User: What is the target, and where does the binder sit? The binder is a nanobody, and both chains are numbered sequentially.

Target sequence: MDDKLTDQEVRIIVSKCVRKDAAVLDEISEREKVILYADSLDDLRNLLSSSGVKIISEHPLVKGIVVSGEREKILRLILNDIVKEFDLVRSVRGVEHGGGERSC

Starting nanobody: QVQLVEYGGGSVQAGGYLRLSCVASGSNIKYYDVGWYRQAPGKERELVASITGSAITRYADSVKGRFTISRDNAKNTVYLQMNSLKPEDTAVYYCAARDVTDTEFTYWGQGTQVTVSS

A model of the two together, with the target as the first chain:
Amino acid sequence: MDDKLTDQEVRIIVSKCVRKDAAVLDEISEREKVILYADSLDDLRNLLSSSGVKIISEHPLVKGIVVSGEREKILRLILNDIVKEFDLVRSVRGVEHGGGERSC
Amino acid sequence: QVQLVEYGGGSVQAGGYLRLSCVASGSNIKYYDVGWYRQAPGKERELVASITGSAITRYADSVKGRFTISRDNAKNTVYLQMNSLKPEDTAVYYCAARDVTDTEFTYWGQGTQVTVSS
Repeated sequence: MDDKLTDQEVRIIVSKCVRKDAAVLDEISEREKVILYADSLDDLRNLLSSSGVKIISEHPLVKGIVVSGEREKILRLILNDIVKEFDLVRSVRGVEHGGGERSC
Repeated sequence: QVQLVEYGGGSVQAGGYLRLSCVASGSNIKYYDVGWYRQAPGKERELVASITGSAITRYADSVKGRFTISRDNAKNTVYLQMNSLKPEDTAVYYCAARDVTDTEFTYWGQGTQVTVSS
């Protein structure tokens, strides 16, 4: 499998970010946290169970899971149809949740 | 872990068509990327087509326009529609799956023979 993202894959990833800005692709890294949203939290858990990314927290009311890990693994997870939306999670004082300070 | 079984192989004359099925069990196919590989006698196994969980498809140049991969998560099945078959398509066809974060396919079916006679 080719490791580089195609134009189609980039469009899919950007479409799942609230800001729909391709710059988000450069901001995903092992040092950044990403929240992944799904229609089914159970499906999201099952998808993540063999993924090799670190689960930081679950946010059941918004059906989101905060993860960190290798950029390429995060991107491949976002490409799967189980993941409907994602956002970069930046640390804010006192609060870290899916709706915190959104950077995408 | 996911188990894969191929169906639909057989013999057909050049210009004909076949549809292969890859039926999964033990897990839900929606958690995986799936590919079809083939191996002709004396040749290395080659990727023919793949499909991701978002239905993004890729094809070997030798089959573009003739083969179509598709998935039906409700039936836990991936298909390979093979049209305009040529003698050089003769091979054992294998279904393979990988965890979406992996680059290599690690779950394999036993294969099904496709024979195309001129």

Model: The target is a DUF2110 family protein from the TACK group, possibly just one domain of it. Every structure and binding outcome discussed here is a computed prediction, not a measurement.

The site spans helices and loops. The nanobody's CDR1 meets target D43, N46, L47, N80 and I82. CDR2 lies against target Q8, I12, L79 and D81, and CDR3 against target L47, S50, S51, K73 and L77. Each design is compared with its parent, the best design so far.

User: Is I56E with V100I a gain, a loss or neutral for binding?

Model: A large predicted loss, so the parent stays. Binder I56 rests against target Q8 and I12, and binder V100 against target L47. The variant cannot be placed reliably, so its contacts are unknown. A charge beside a greasy residue or extra bulk at 100 could be responsible.

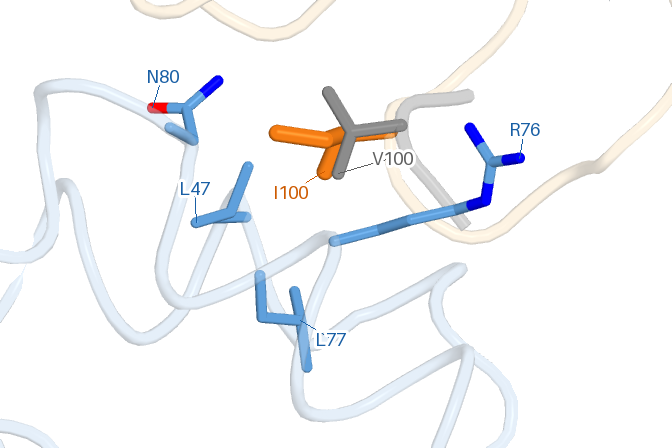
V100I overlaid on the parent's pose near target L47, R76, L77 and N80, with the old side chain gray, the new one orange and target residues blue. Throughout, dashed lines are the polar contacts of just the one model drawn; a bond that most other predictions lack is treated as absent in the text.

User: Could R98K with T103R strengthen binding?

Model: Yes, binding is predicted to improve, and this becomes the parent. Binder R98 only grazes target M1, and K98 has no consistent partner. Binder T103 brushes target M1, D3 and R76, whereas the longer, positive R103 leans on M1 and forms a salt bridge with D3. That may help, but the swaps come together, so neither can take the credit.

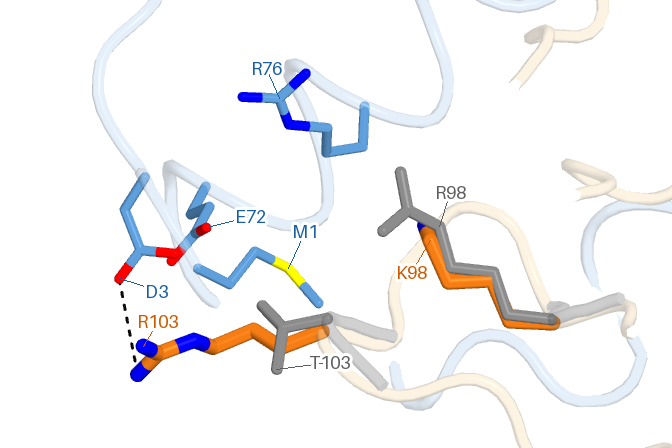
T103R and R98K, with target M1, D3, E72 and R76.

User: Is the interaction likely to be reinforced by V100L?

Model: No, it is predicted to be badly undermined. In CDR3, V100 nestles against target L47 and L77. Leucine keeps both and reaches target R76, while binder R103 gains a salt bridge to target E72. These added contacts don't explain the loss, though the spot may suit only a compact side chain. V100 stays.

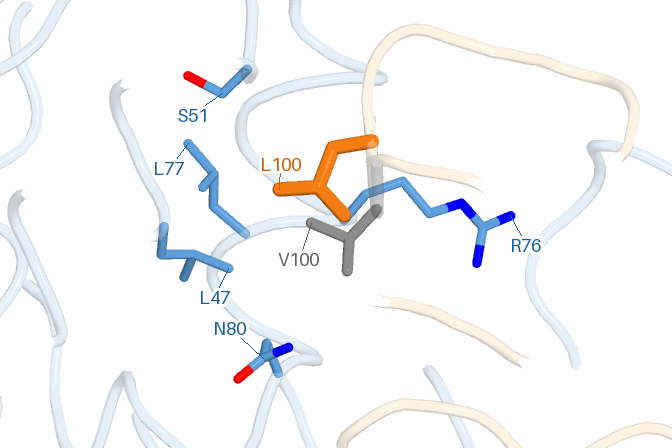
V100L, with target L47, S51, R76, L77 and N80.

User: How would you label T101V: gain, loss or neutral?

Model: A predicted loss. Binder T101 sits against target S51, K73 and L77 and hydrogen bonds to the S51 backbone. Valine has nearly the same shape and keeps that packing, but has no hydroxyl to make the bond. The hydroxyl therefore seems to matter, and threonine is kept.

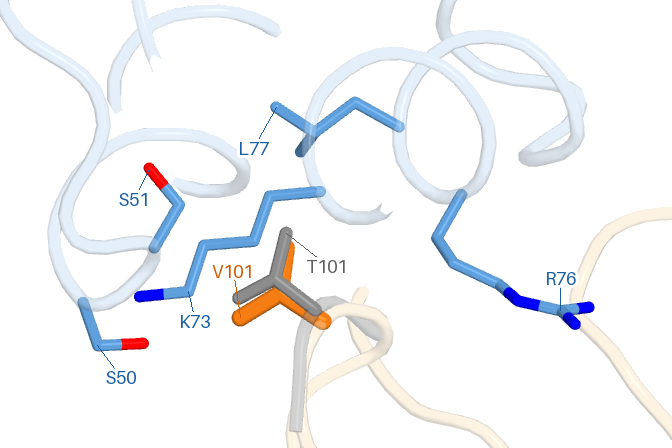
T101V, with target S50, S51, K73, R76 and L77.

User: Could S54H boost binding?

Model: No, it is expected to reduce it. In CDR2, S54 hydrogen bonds to target D81 and the backbone of target L79. Histidine still bonds to D81 and presses against it and target I12, but loses the L79 bond. The ring may be too big for a spot that serine fits, so S54 remains.

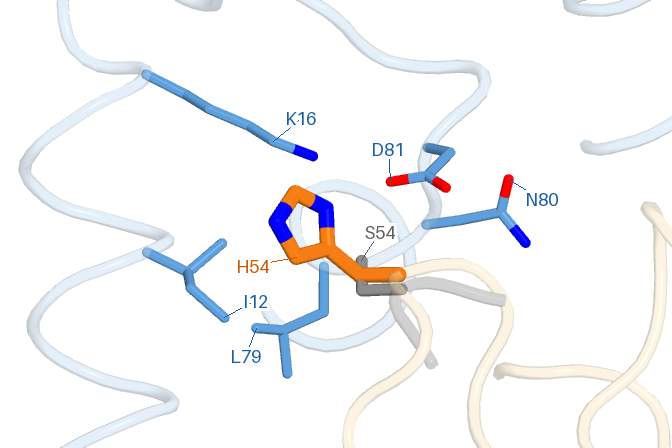
S54H, with target I12, K16, L79, N80 and D81.

User: Is R103K likely to reinforce the interaction?

Model: No, the prediction leaves it about as is, and the parent is unchanged. Binder R103 has the salt bridge with target D3 and contact with target M1, while lysine only skims D3. Since little is lost, those contacts probably contribute less than their appearance suggests.

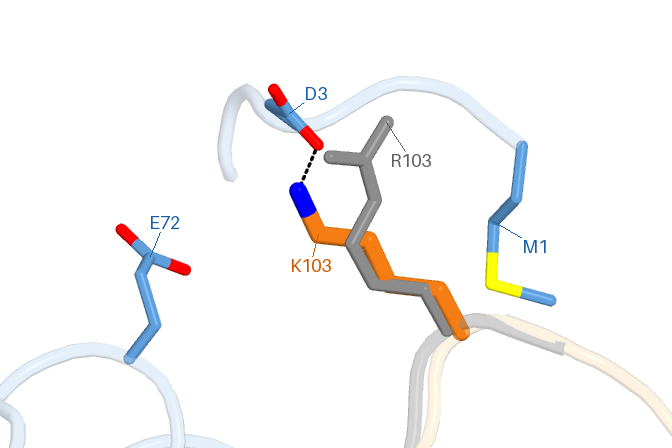
R103K, with target M1, D3 and E72.

User: Gain, loss or neutral for E104F?

Model: A predicted loss, so E104 stays. This CDR3 glutamate hardly reaches target M1, and phenylalanine finds no lasting contact. The contacts don't account for the result. An aromatic ring with nothing to cover may simply suit the loop less well.

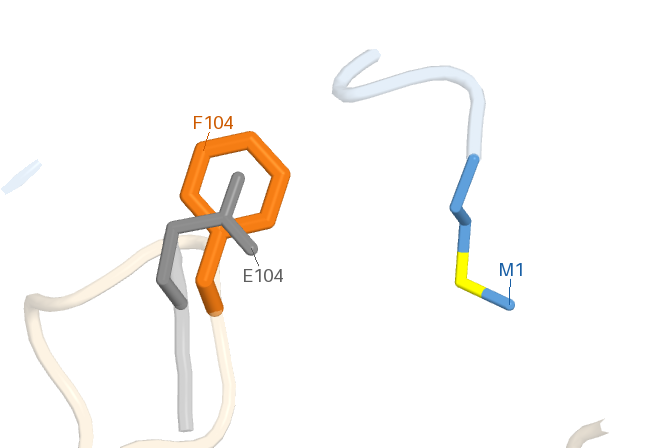
E104F, with target M1.

User: Could K30H with S54V make binding stronger?

Model: No, it is predicted to weaken sharply, and both swaps are dropped. Binder H30 keeps the backbone hydrogen bond to target N80 and touches target I82, but loses lysine's salt bridge with target D43. Binder V54 lies against target L79, N80 and D81 without serine's hydrogen bonds, and binder I56 picks up target E9. Polar links vanish in both CDR1 and CDR2, and either change could drive the loss.

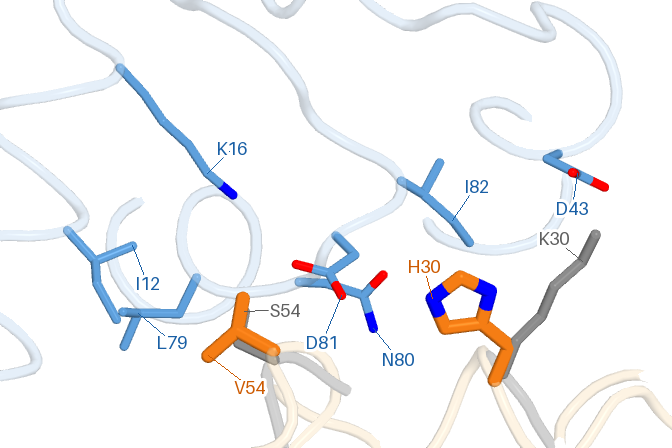
S54V and K30H, with target I12, D43, L79, N80, D81 and I82.

User: Would G53A with D99S reinforce the interaction?

Model: No, the modelled interaction is severely undermined, and the parent stands. Binder G53 lightly touches target N80 and D81, and A53 only N80. Binder D99 hydrogen bonds to target S50, while S99 sits against that residue and bonds to its backbone.

Elsewhere, binder S54 trades its two hydrogen bonds for one to the target D81 backbone, and binder K30 loses its bond to target N80. Binder D102 gains a salt bridge with target K73. The added methyl might displace CDR2, but the swaps cannot be separated.

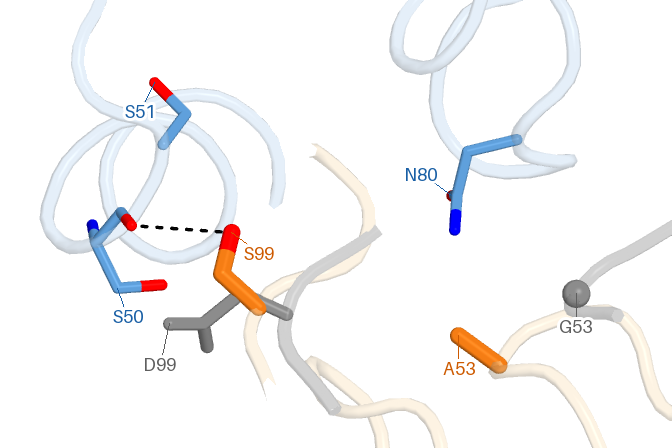
D99S and G53A, with target S50, S51 and N80.

User: What label fits S54H with D99Y?

Model: A large predicted loss, so neither is kept. Binder H54 again bonds to target D81 and touches target I12, without the L79 bond. Binder Y99 gives up aspartate's bond to target S50, lying against S50 and S51 and bonding to the backbone of target N46 and L47.

Binder Y31 loses target D43, binder V100 loses target L77, and binder K98 comes near the like-charged target R76. New links from binder D102 to target R76 and binder R103 to target E72 evidently don't compensate. S54H alone costs less, suggesting that the bulky tyrosine adds to the damage.

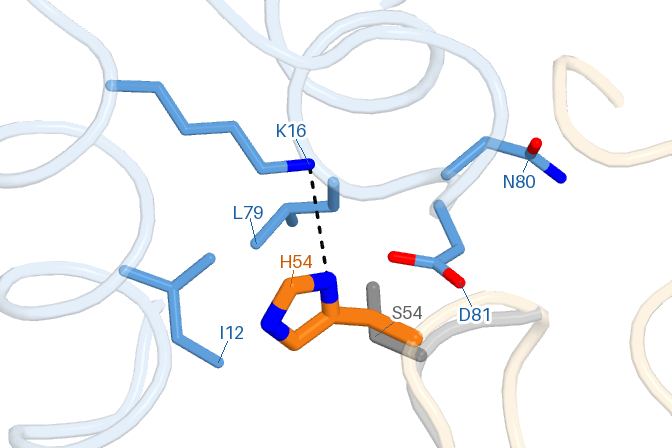
S54H, with target I12, K16, L79, N80 and D81.

User: Could S54N with E104D improve binding?

Model: No, weaker binding is predicted, and the parent is retained. Binder N54 replaces serine's bonds with ones to target K16 and the D81 backbone, and contacts target I12 and D81. The shorter binder D104 loses a faint touch on target M1, and binder R103 pairs with target E72. This design alone cannot show which swap hurts.

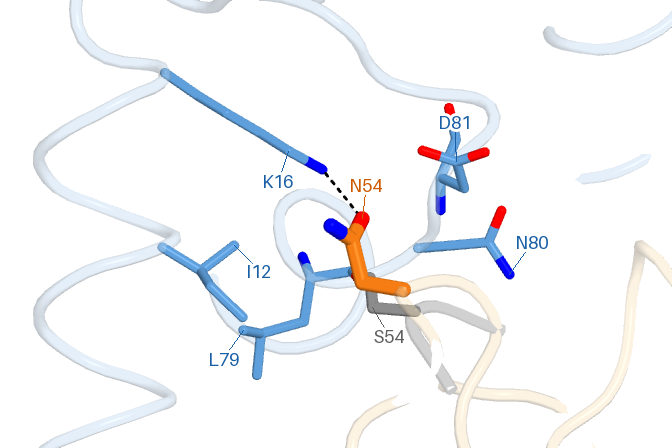
S54N, with target I12, K16, L79, N80 and D81.

User: Is S54N on its own likely to reinforce the interaction?

Model: No, it is likely undermined in the prediction, so this swap is enough to cause a loss without E104D. Binder N54 again bonds to target K16 and the D81 backbone in place of serine's links, and rests against target I12, L79 and D81. Asparagine and histidine can both hydrogen bond, so serine's advantage is probably its small size. It stays.

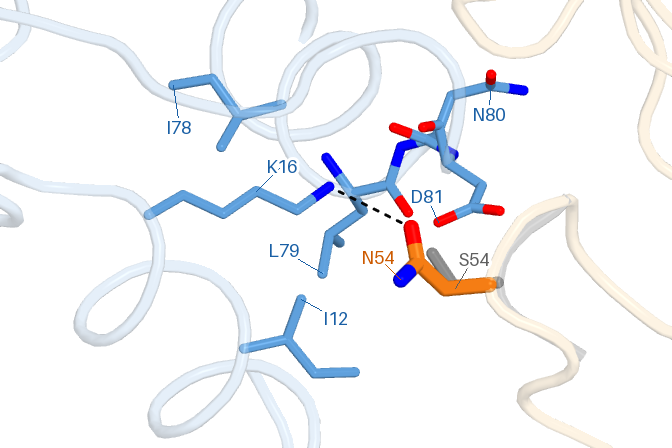
S54N, with target I12, K16, I78, L79, N80 and D81.

User: Is T52I a gain, a loss or neutral?

Model: A predicted gain, and this design is the new parent. In CDR2, T52 has no stable contact, while isoleucine lightly meets target E9, R76 and L79. Binder S54 loses its bond to the target L79 backbone but gains one from its own backbone to target D81, and binder V100 now reaches target N80. The larger nonpolar side chain may help the loops settle, and the L79 bond appears dispensable.

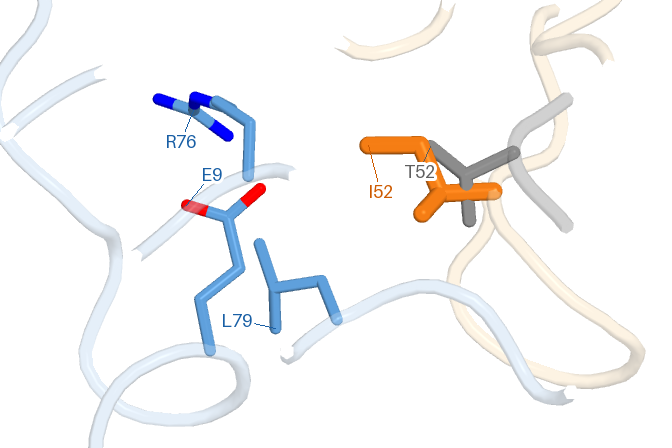
T52I, with target E9, R76 and L79.

User: Could A55V with D99N boost binding?

Model: Yes, a boost is predicted, and both swaps carry forward. Binder A55 just brushes target Q8, whereas V55 hydrogen bonds to it through the binder backbone, perhaps because valine repositions CDR2. Binder N99 keeps aspartate's hydrogen bond to target S50, so that bond needs no negative charge. Either swap could supply the gain.

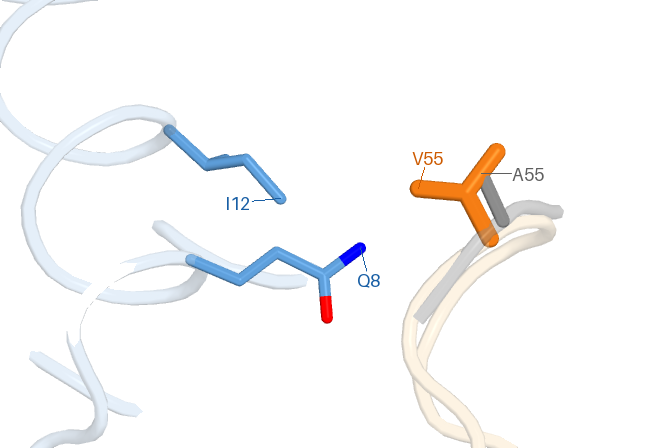
A55V, with target Q8 and I12.

User: Is the interaction likely to be reinforced by R103T?

Model: No, it is predicted to stay about level, so R103 remains. In this parent, the arginine lies against target M1 and hydrogen bonds to its backbone, while threonine holds no regular contact. As with lysine, giving up arginine's contacts costs little, which casts doubt on T103R as the source of the earlier gain.

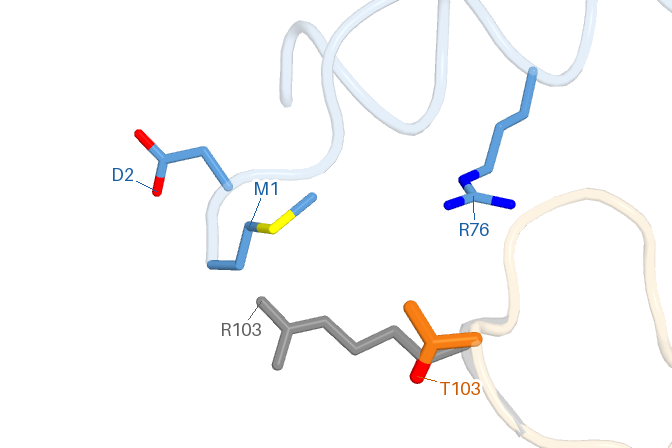
R103T, with target M1, D2 and R76.

User: Gain, loss or neutral for T101G?

Model: A predicted loss, and the swap is not kept. Glycine gives up threonine's bond to the target S51 backbone and its packing against target S51, K73 and L77, only grazing K73 and R76. Binder V100 exchanges target N80 for R76. Valine and glycine both lack the hydroxyl, which supports a role for that bond. Glycine may also loosen the loop.

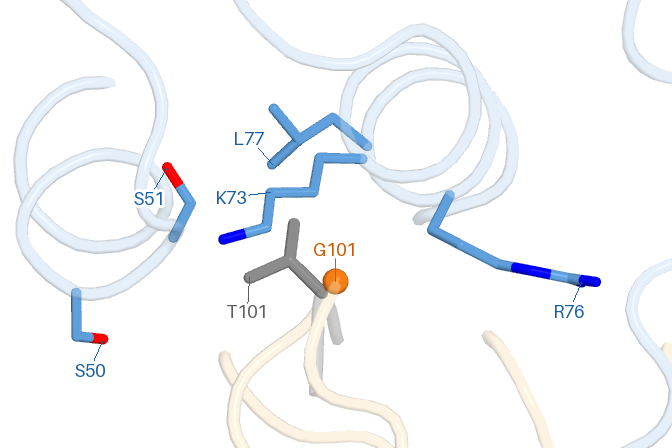
T101G, with target S50, S51, K73, R76 and L77.

User: Which design is best overall?

Model: The one carrying T52I, A55V, R98K, D99N and T103R. It is predicted to bind far better than the starting nanobody, with a confidently modelled interface.

Its sequence: QVQLVEYGGGSVQAGGYLRLSCVASGSNIKYYDVGWYRQAPGKERELVASIIGSVITRYADSVKGRFTISRDNAKNTVYLQMNSLKPEDTAVYYCAAKNVTDREFTYWGQGTQVTVSS

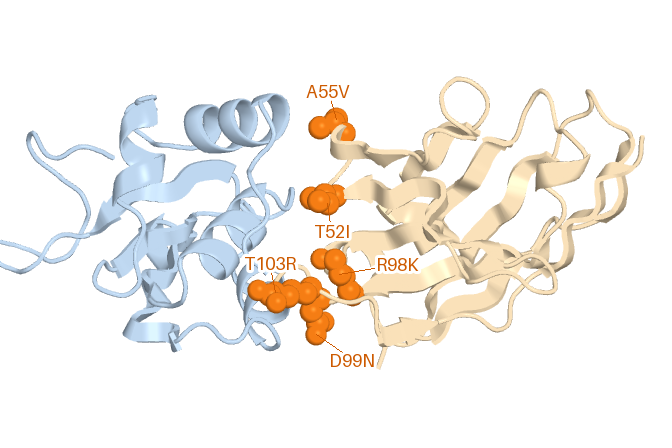
The final complex, with the target pale blue, the binder pale orange and side chains that differ from the start as orange spheres.

User: What does this target want from a binder?

Model: In CDR1, the predictions favor a design with K30 pairing with target D43, and Y31 bonding to target D43 and N46 while covering L47 and I82. Neither position is tested alone.

In CDR2, they favor nonpolar I52 and a small serine at 54 bonding to target D81. The best design also keeps G53, holds target Q8 through the V55 backbone, and lays I56 against target E9, I12 and L79.

In CDR3, they favor compact V100 against target L47, L77 and N80, and the T101 hydroxyl bonding to the target S51 backbone. Asparagine at 99 serves as a partner for target S50, and position 103 tolerates arginine, lysine or threonine.

They argue against larger side chains at binder positions 54 and 100, removing the hydroxyl at 101, and phenylalanine at 104. I56E, K30H, G53A, D99S and D99Y are suspect, though each appears only in a pair. At this site, close fit seems to count for more than extra contacts.